The target is the TGS domain of GTP-binding protein 1 from Schizosaccharomyces pombe.

Target sequence: NLYRIYTKRKGEMPDFSEALIVRKGSTIEQVCNRIHRTLAEQLKYALVWGTSAKHSPQVVGLNHRVEEGDVVTIVT

Starting minibinder: SGNLDAEMELTLETAFRESLEEYRAAGKSPAEIRALLRERRDGARAVFSSEADKQIVSRAMARVLAEVQ

Computed backbone of the complex, before any changes:
Amino acid sequence: NLYRIYTKRKGEMPDFSEALIVRKGSTIEQVCNRIHRTLAEQLKYALVWGTSAKHSPQVVGLNHRVEEGDVVTIVT
Amino acid sequence: SGNLDAEMELTLETAFRESLEEYRAAGKSPAEIRALLRERRDGARAVFSSEADKQIVSRAMARVLAEVQ
């Protein structure tokens, strides 16, 4: 299974025009690597909205697993 | 540095307030909301290894908790 993950900048609407395609079970680290090779090592935290999030949004680190349709803000 | 810490605190405060608004819309009681927010604070603190970052989380949540009746 493949999931579509979307990104959002702080204070803006999600960018639904450009999905990141990741495999089921992908972590925030793997999402970061799909965006840019050094992004994961620069990560301070991420905010996640969607099915994977216990809270809207949830503050997560690299090991958080995403789900279909999640919106993610990467903070470095 | 202080600019980045203040920005992080505001970003987290905004995120936690978004949740508070959602809890209110769902009809949760103030006591239930406080319990949820405290549990969330603890989970968010666990994301960070730095005590300075954990304190930023706690300060951001304290501001949001003050808005609960």

Every structure and binding effect described here is predicted by computation rather than measured.

## Round 1: positions 11 and 22

Thr11→Asp and Glu22→Ser alter the binder's helix 1, where Thr11 hydrogen-bonds to target Lys10 and Glu22 grazes target Ser56. The pair is predicted to be harmless but no help, and the starting design remains the baseline. Asp11 forms a salt bridge with Lys10, while Ser22 has no lasting partner. Binder Asp53 loses its bridge to target Lys44, which may offset the gain.

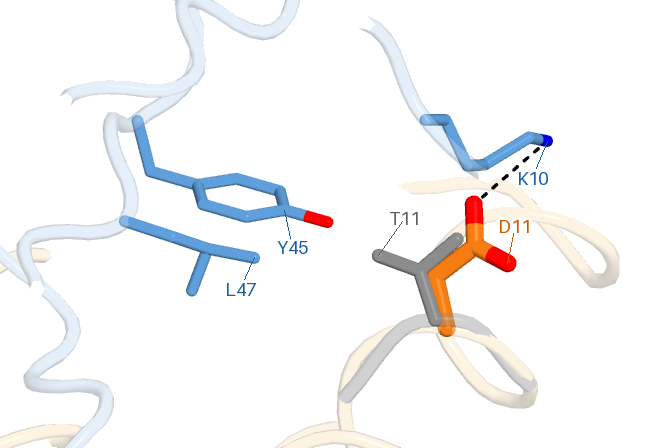
Thr11→Asp, with the old side chain gray, the new one orange, and target Lys10, Tyr45 and Leu47 blue. Throughout, dashed lines are the polar contacts of just the one model drawn; some don't hold up in repeat predictions, and the text doesn't count them.

## Round 2: positions 7 and 47

Glu7→Asp shortens the helix 1 residue that pairs with target Lys10, and Val47→His replaces the helix 2 residue resting against target Val59 and Val60. Together they are predicted to weaken binding greatly and are dropped. The binder cannot be placed reliably. Aspartate may fall short of the lysine, or polar histidine may suit the valines poorly.

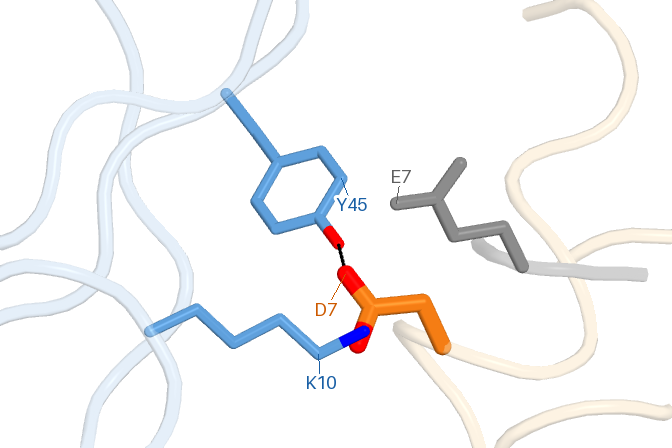
Glu7→Asp beside target Lys10 and Tyr45.

## Round 3: positions 7, 11 and 47

Glu7→Asp and Thr11→Leu change both binder partners of target Lys10, while Val47→Phe enlarges the side chain facing target Val59 and Val60. The variant is far inferior to the baseline by the score. Its binding position is uncertain. Leucine gives up a hydrogen-bonding group and phenylalanine may be too bulky, though Asp7, shared with round 2, could underlie both results.

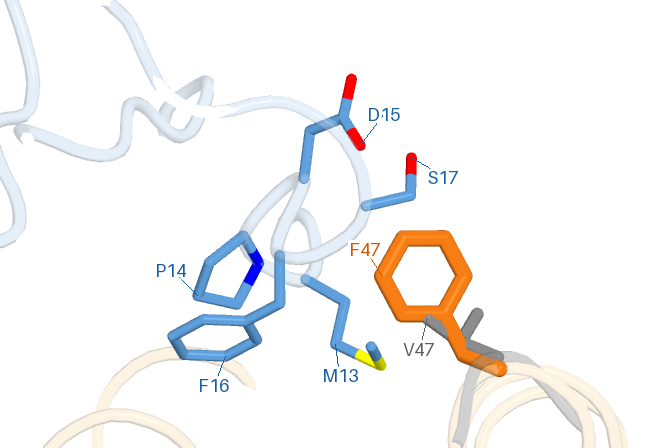
Val47→Phe near target Met13 through Ser17, with the old binder overlaid on the new pose.

## Round 4: positions 12 and 48

Leu12→Val trims a helix 1 contact with target Tyr45. Phe48→Asp replaces a binder loop residue lying against target Lys44, Tyr45 and Val59. The combination is computed to be highly unfavorable and is not kept. No dependable complex emerges, plausibly because both changes strip nonpolar cover from the target's strands and one puts a charge in its place.

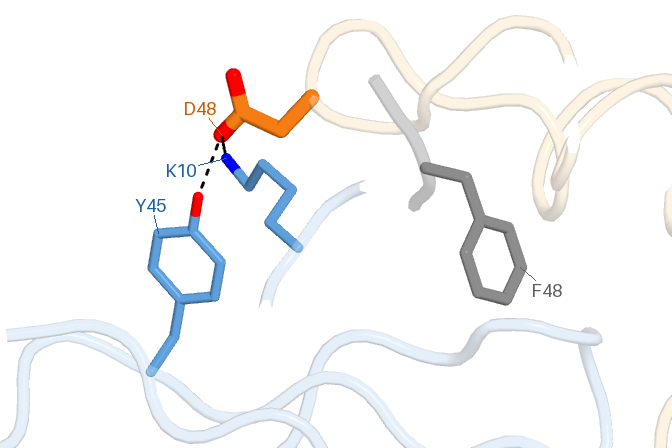
Phe48→Asp with target Lys10 and Tyr45, the old binder overlaid on the new pose.

## Round 5: positions 11 and 39

Thr11→Trp replaces a hydrogen-bond partner of target Lys10, and Glu39→Tyr alters a helix 2 residue with no consistent target contact. This is expected to be a much weaker binder, so the baseline stands. The docking is unresolved. Crowding by tryptophan is a reasonable suspicion, but the tyrosine cannot be cleared.

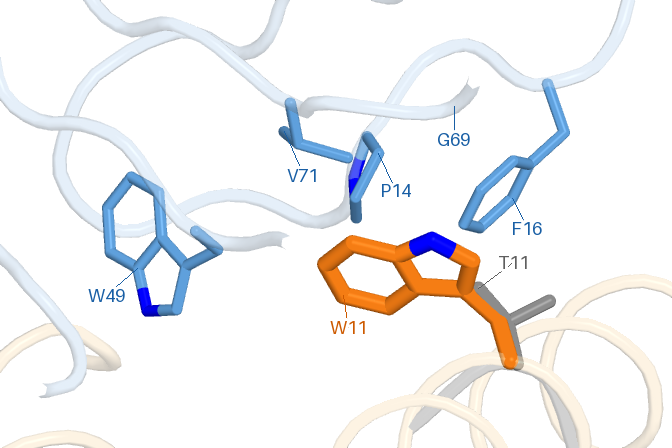
Thr11→Trp near target Pro14, Phe16 and Trp49, with the old binder superimposed on the new pose.

## Round 6: positions 8 and 22

Met8→Asp puts an acid where helix 1 leans on target Lys44 and Tyr45, and Glu22→Met removes one that skims target Ser56. The pair is predicted to strengthen binding and becomes the baseline.

Asp8 stays against both neighbors, adding a salt bridge to Lys44 and a hydrogen bond to Tyr45, while Met22 settles onto Ser56. Binder Leu4 now meets Lys44 and Tyr45, and binder Asp5 takes over Asp53's bridge to Lys44. Either the polar network or the closer fit at position 22 could supply the gain.

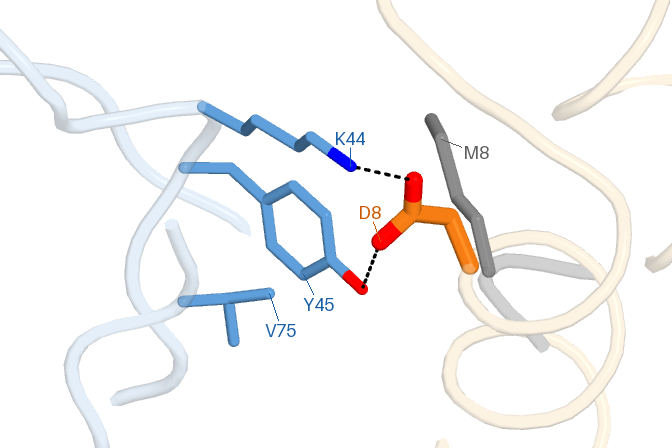
Met8→Asp among target Lys44, Tyr45 and Val75.

## Round 7: positions 4, 12 and 39

The changes are Leu4→Val, Leu12→Thr and Glu39→Trp. In the baseline, Leu4 touches target Lys44 and Tyr45, Leu12 touches target Tyr45 and Val59, and Glu39 now pairs with target Lys54. The set is predicted to be very harmful and is discarded. With no trustworthy placement, the cause is open: smaller side chains may leave Tyr45 poorly covered, and tryptophan cannot keep the salt bridge.

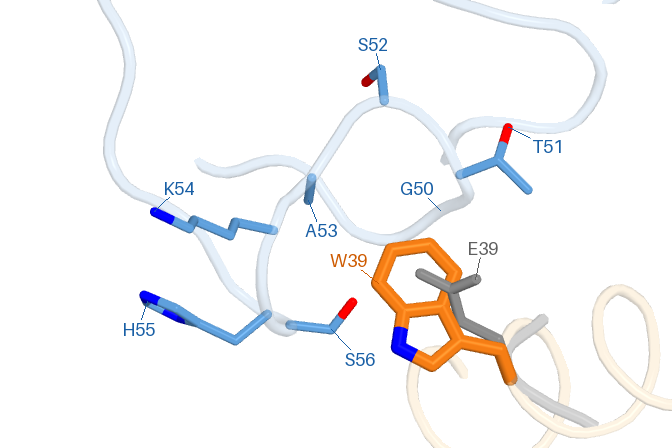
Glu39→Trp by target Gly50 through Ser56, with the old binder overlaid on the new pose.

## Round 8: positions 4, 40 and 44

Leu4→Asp alters a contact with target Lys44 and Tyr45, alongside Arg40→Gln and Ala44→Trp in helix 2. Binder Arg40 lies against target His55 and hydrogen-bonds to the Pro57 backbone, and binder Ala44 meets target Val59. By the score the result is far inferior, leaving the baseline in place. The binder has no well-defined position. Tryptophan may not fit alanine's space, although the other changes could contribute.

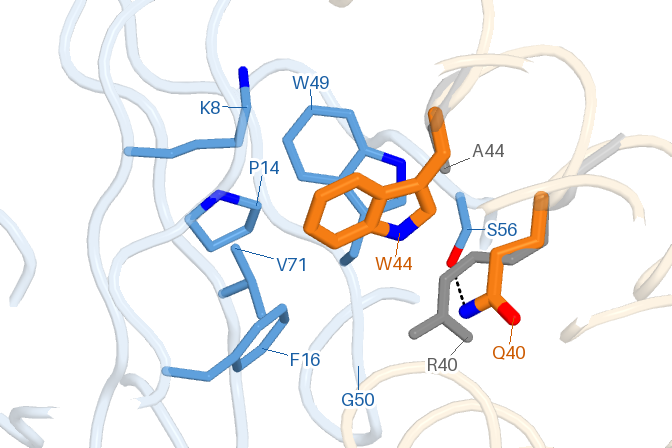
Ala44→Trp and Arg40→Gln near target Phe16, Trp49 and Ser56, the old binder superimposed on the new pose.

## Round 9: positions 8 and 40

Asp8→Met restores the starting residue in place of an acid bonded to target Lys44 and Tyr45. Arg40→Ser shortens the side chain reaching target His55 and the Pro57 backbone. These changes are computed to be favorable, and both enter the baseline.

Met8 rests on Lys44, and Ser40 keeps contact with His55. Binder Ser19 gains a backbone-to-backbone hydrogen bond with target Ser56, while Lys44 exchanges binder Leu4 and Asp5 for Phe48 and Asp53. A smaller residue at 40 may let the target's loop settle closer to helix 1, but its effect is not isolated. The polar bonds of Asp8 appear dispensable in this setting.

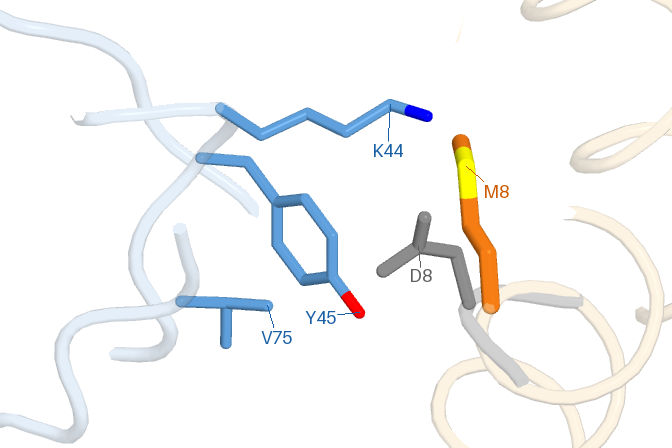
Asp8→Met among target Lys44, Tyr45 and Val75.

## Round 10: positions 19, 22 and 39

Ser19→Asn, Met22→Asp and Glu39→Asp all face one target loop. Ser19 hydrogen-bonds to the backbone of target Ser56, while Met22 and Glu39 only brush target Ser56 and His55, respectively. The trio is predicted to be slightly helpful and is carried forward.

Asn19 bonds to the backbone of both Ser56 and target Pro57, and Asp22 remains peripheral. Asp39 forms a salt bridge with target Lys54 and nestles against His55 with a hydrogen bond; the backbone of binder Ser40 also bonds to His55. This fuller polar pairing may explain the small gain.

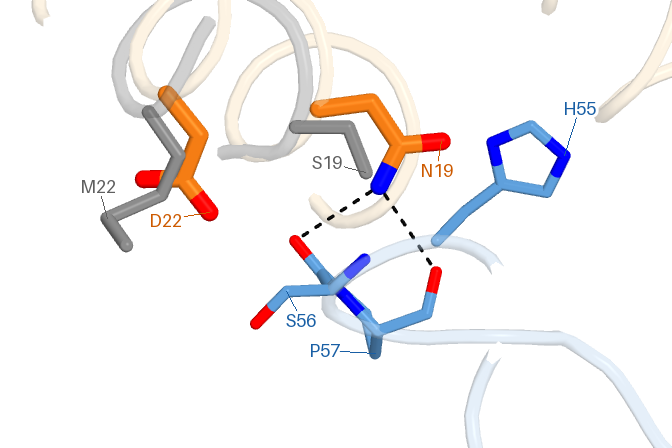
Ser19→Asn and Met22→Asp beside target His55, Ser56 and Pro57.

## Round 11: positions 7 and 15

Glu7→Tyr replaces the acid paired with target Lys10, and Ala15→Lys lengthens a helix 1 residue tucked against target Leu47 and Pro57. A much weaker binder is expected, and neither change is retained. The modelled arrangement is unreliable. Likely liabilities are the loss of the acid and a long, charged side chain on a close nonpolar surface.

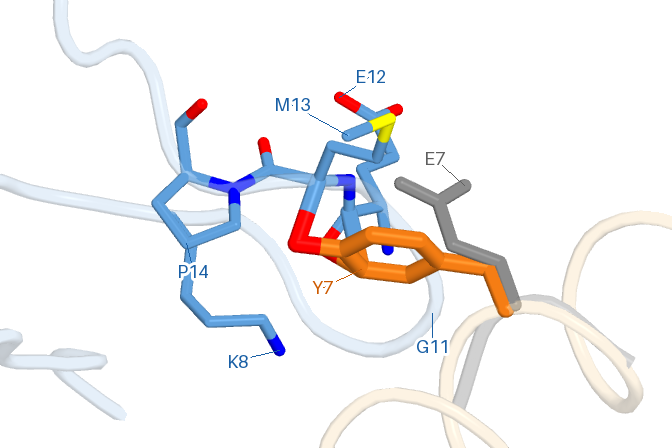
Glu7→Tyr near target Lys8, Glu12 and Met13, with the old binder overlaid on the new pose.

## Round 12: positions 12, 18 and 48

This round combines Leu12→Trp, Glu18→Ser and Phe48→Val. Leu12 and Phe48 share target Tyr45, with Phe48 also covering target Lys44 and Val59. Glu18, on helix 1, hydrogen-bonds to target Trp49 and touches Pro57. Binding is predicted to weaken sharply, so the baseline holds. No clear binding mode remains. Resizing two nonpolar residues may spoil their fit, and serine is probably too short to reach Trp49.

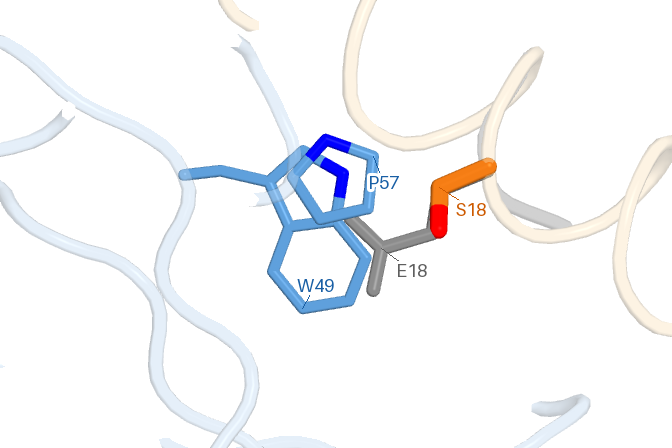
Glu18→Ser with target Trp49 and Pro57, the old binder superimposed on the new pose.

## Round 13: positions 11 and 36

Thr11→Gln lengthens a partner of target Lys10, and Leu36→Thr changes a helix 2 residue at the fringe of target His55. The effect is computed to be about neutral, and the baseline is unchanged. Gln11 turns to target Tyr45 and Leu47, hydrogen-bonding to the tyrosine, while Thr36 stays marginal. The start of helix 1 gains contacts, but binder Phe48 loses target Lys44 and Val59, so gains and losses may cancel.

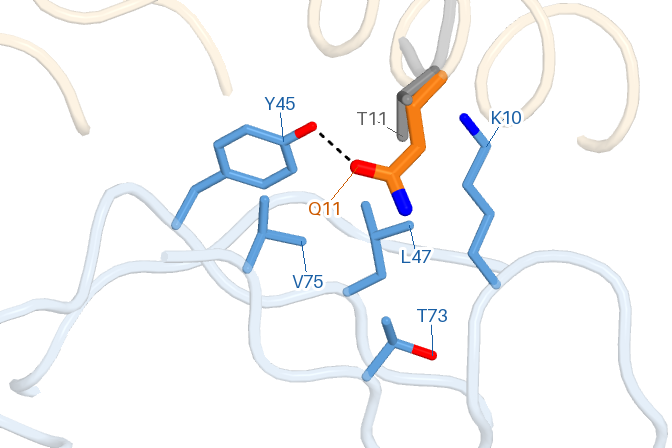
Thr11→Gln with target Lys10, Tyr45 and Leu47.

## Round 14: positions 15 and 18

Ala15→Leu adds bulk against target Leu47 and Pro57, and Glu18→Tyr replaces the hydrogen-bond partner of target Trp49. The pair is predicted to be strongly harmful and is set aside. Leu15 keeps alanine's neighbors, but Tyr18 retains only Pro57. Binder Glu7 loses its bridge to target Lys10, and Met8 leaves target Lys44. Beyond the loss at Trp49, this suggests that the extra bulk shifts helix 1.

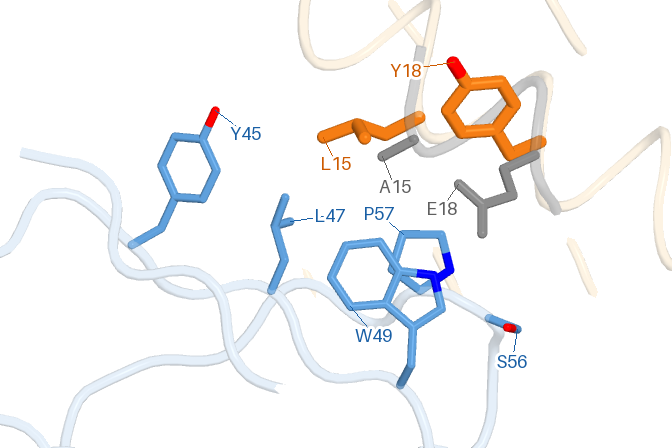
Ala15→Leu and Glu18→Tyr facing target Leu47, Trp49 and Pro57.

## Round 15: positions 39 and 43

In helix 2, Asp39→Tyr replaces the acid engaging target Lys54 and His55, and Gly43→Trp enlarges a residue that scarcely reaches target Val59. The baseline is far superior by the score and stays. Trp43 lies against target Gln58 and bonds to the Val59 backbone, but Tyr39 makes only a hydrogen bond to Lys54, and binder Ser40 loses His55. The new contacts apparently cannot repay the disrupted pairing with the loop.

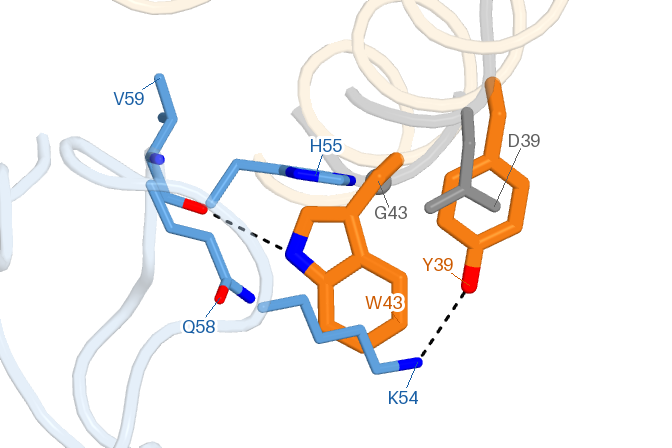
Asp39→Tyr and Gly43→Trp with target Lys54, His55, Gln58 and Val59.

## Round 16: positions 11, 39 and 47

Thr11→Glu alters a contact with target Lys10, Asp39→Asn neutralizes the partner of target Lys54 and His55, and Val47→Lys charges the residue covering target Val59 and Val60. The set is computed to be very unfavorable and is not adopted. The binder's placement is doubtful. Since round 1 tolerates an acid at 11, suspicion falls more on lysine beside the valines or the missing charge at 39.

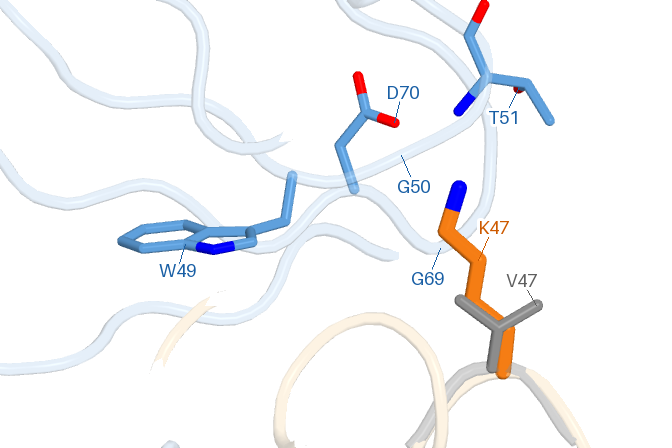
Val47→Lys near target Trp49, Thr51 and Asp70, with the old binder overlaid on the new pose.

## Round 17: positions 11 and 44

Thr11→Val swaps a hydroxyl for a methyl beside target Lys10, and Ala44→Leu enlarges the binder residue against target Val59. They are predicted to weaken binding severely, and the baseline is kept. There is no reliable complex to inspect. A missing hydrogen bond or crowding at Val59 would each fit the earlier rounds.

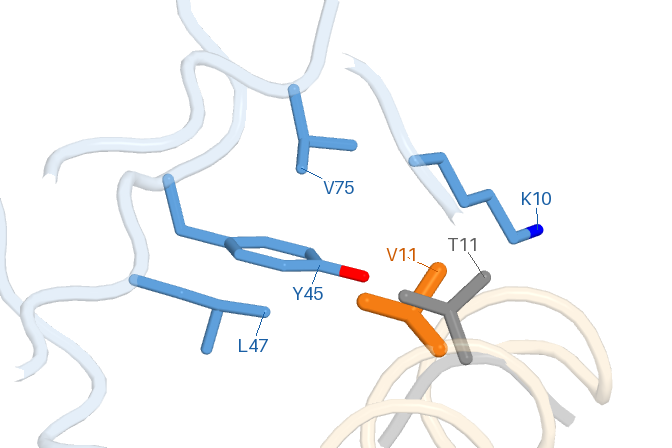
Thr11→Val beside target Lys10, Tyr45, Leu47 and Val75.

## The best design and what the target favors

The best design is the round 10 baseline: SGNLDAEMELTLETAFRENLEDYRAAGKSPAEIRALLRDSRDGARAVFSSEADKQIVSRAMARVLAEVQ

It differs from the start by Ser19→Asn, Glu22→Asp, Glu39→Asp and Arg40→Ser. It is expected to be a much stronger binder than the start, and its interface is modelled with confidence.

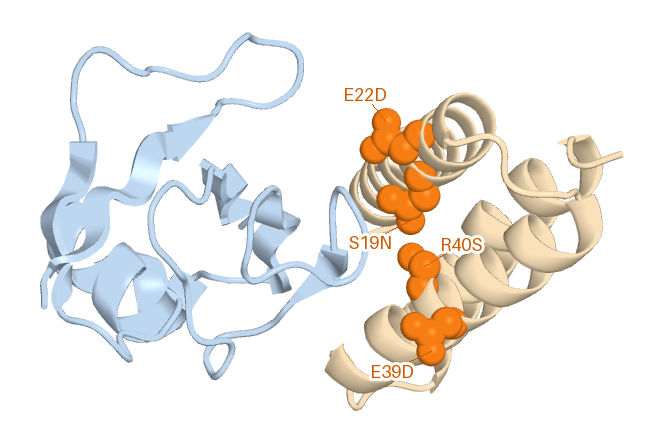
The final complex, with the target pale blue, the binder pale orange, and side chains that differ from the start as orange spheres.

The predictions favor closely fitted nonpolar cover for the target's strands: binder Met8, Leu12 and Phe48 around target Tyr45, and binder Phe16, Ala44, Val47 and Phe48 around target Val59. Small side chains appear best at binder positions 15 and 44, the former facing target Leu47 and Pro57. Position 8 can also accommodate aspartate.

Around this core, they favor polar partners. Binder Glu7 and Thr11 engage target Lys10, with aspartate or glutamine tolerated at 11, and binder Glu18 bonds to target Trp49. The target's loop from Lys54 to Pro57 is best served by short polar residues, binder Asn19, Asp39 and Ser40, together with a hydrogen bond from Tyr23. Binder positions 22 and 36 look more permissive.

Every round combines changes, so individual preferences remain inferences. With that limit, the predictions argue against shortening or removing the acid at 7, nonpolar residues at 11, bulk at 15 or 44, aromatic rings at 39, and rings or positive charge at 47. They also favor leaving binder Leu12, Glu18 and Phe48 in place.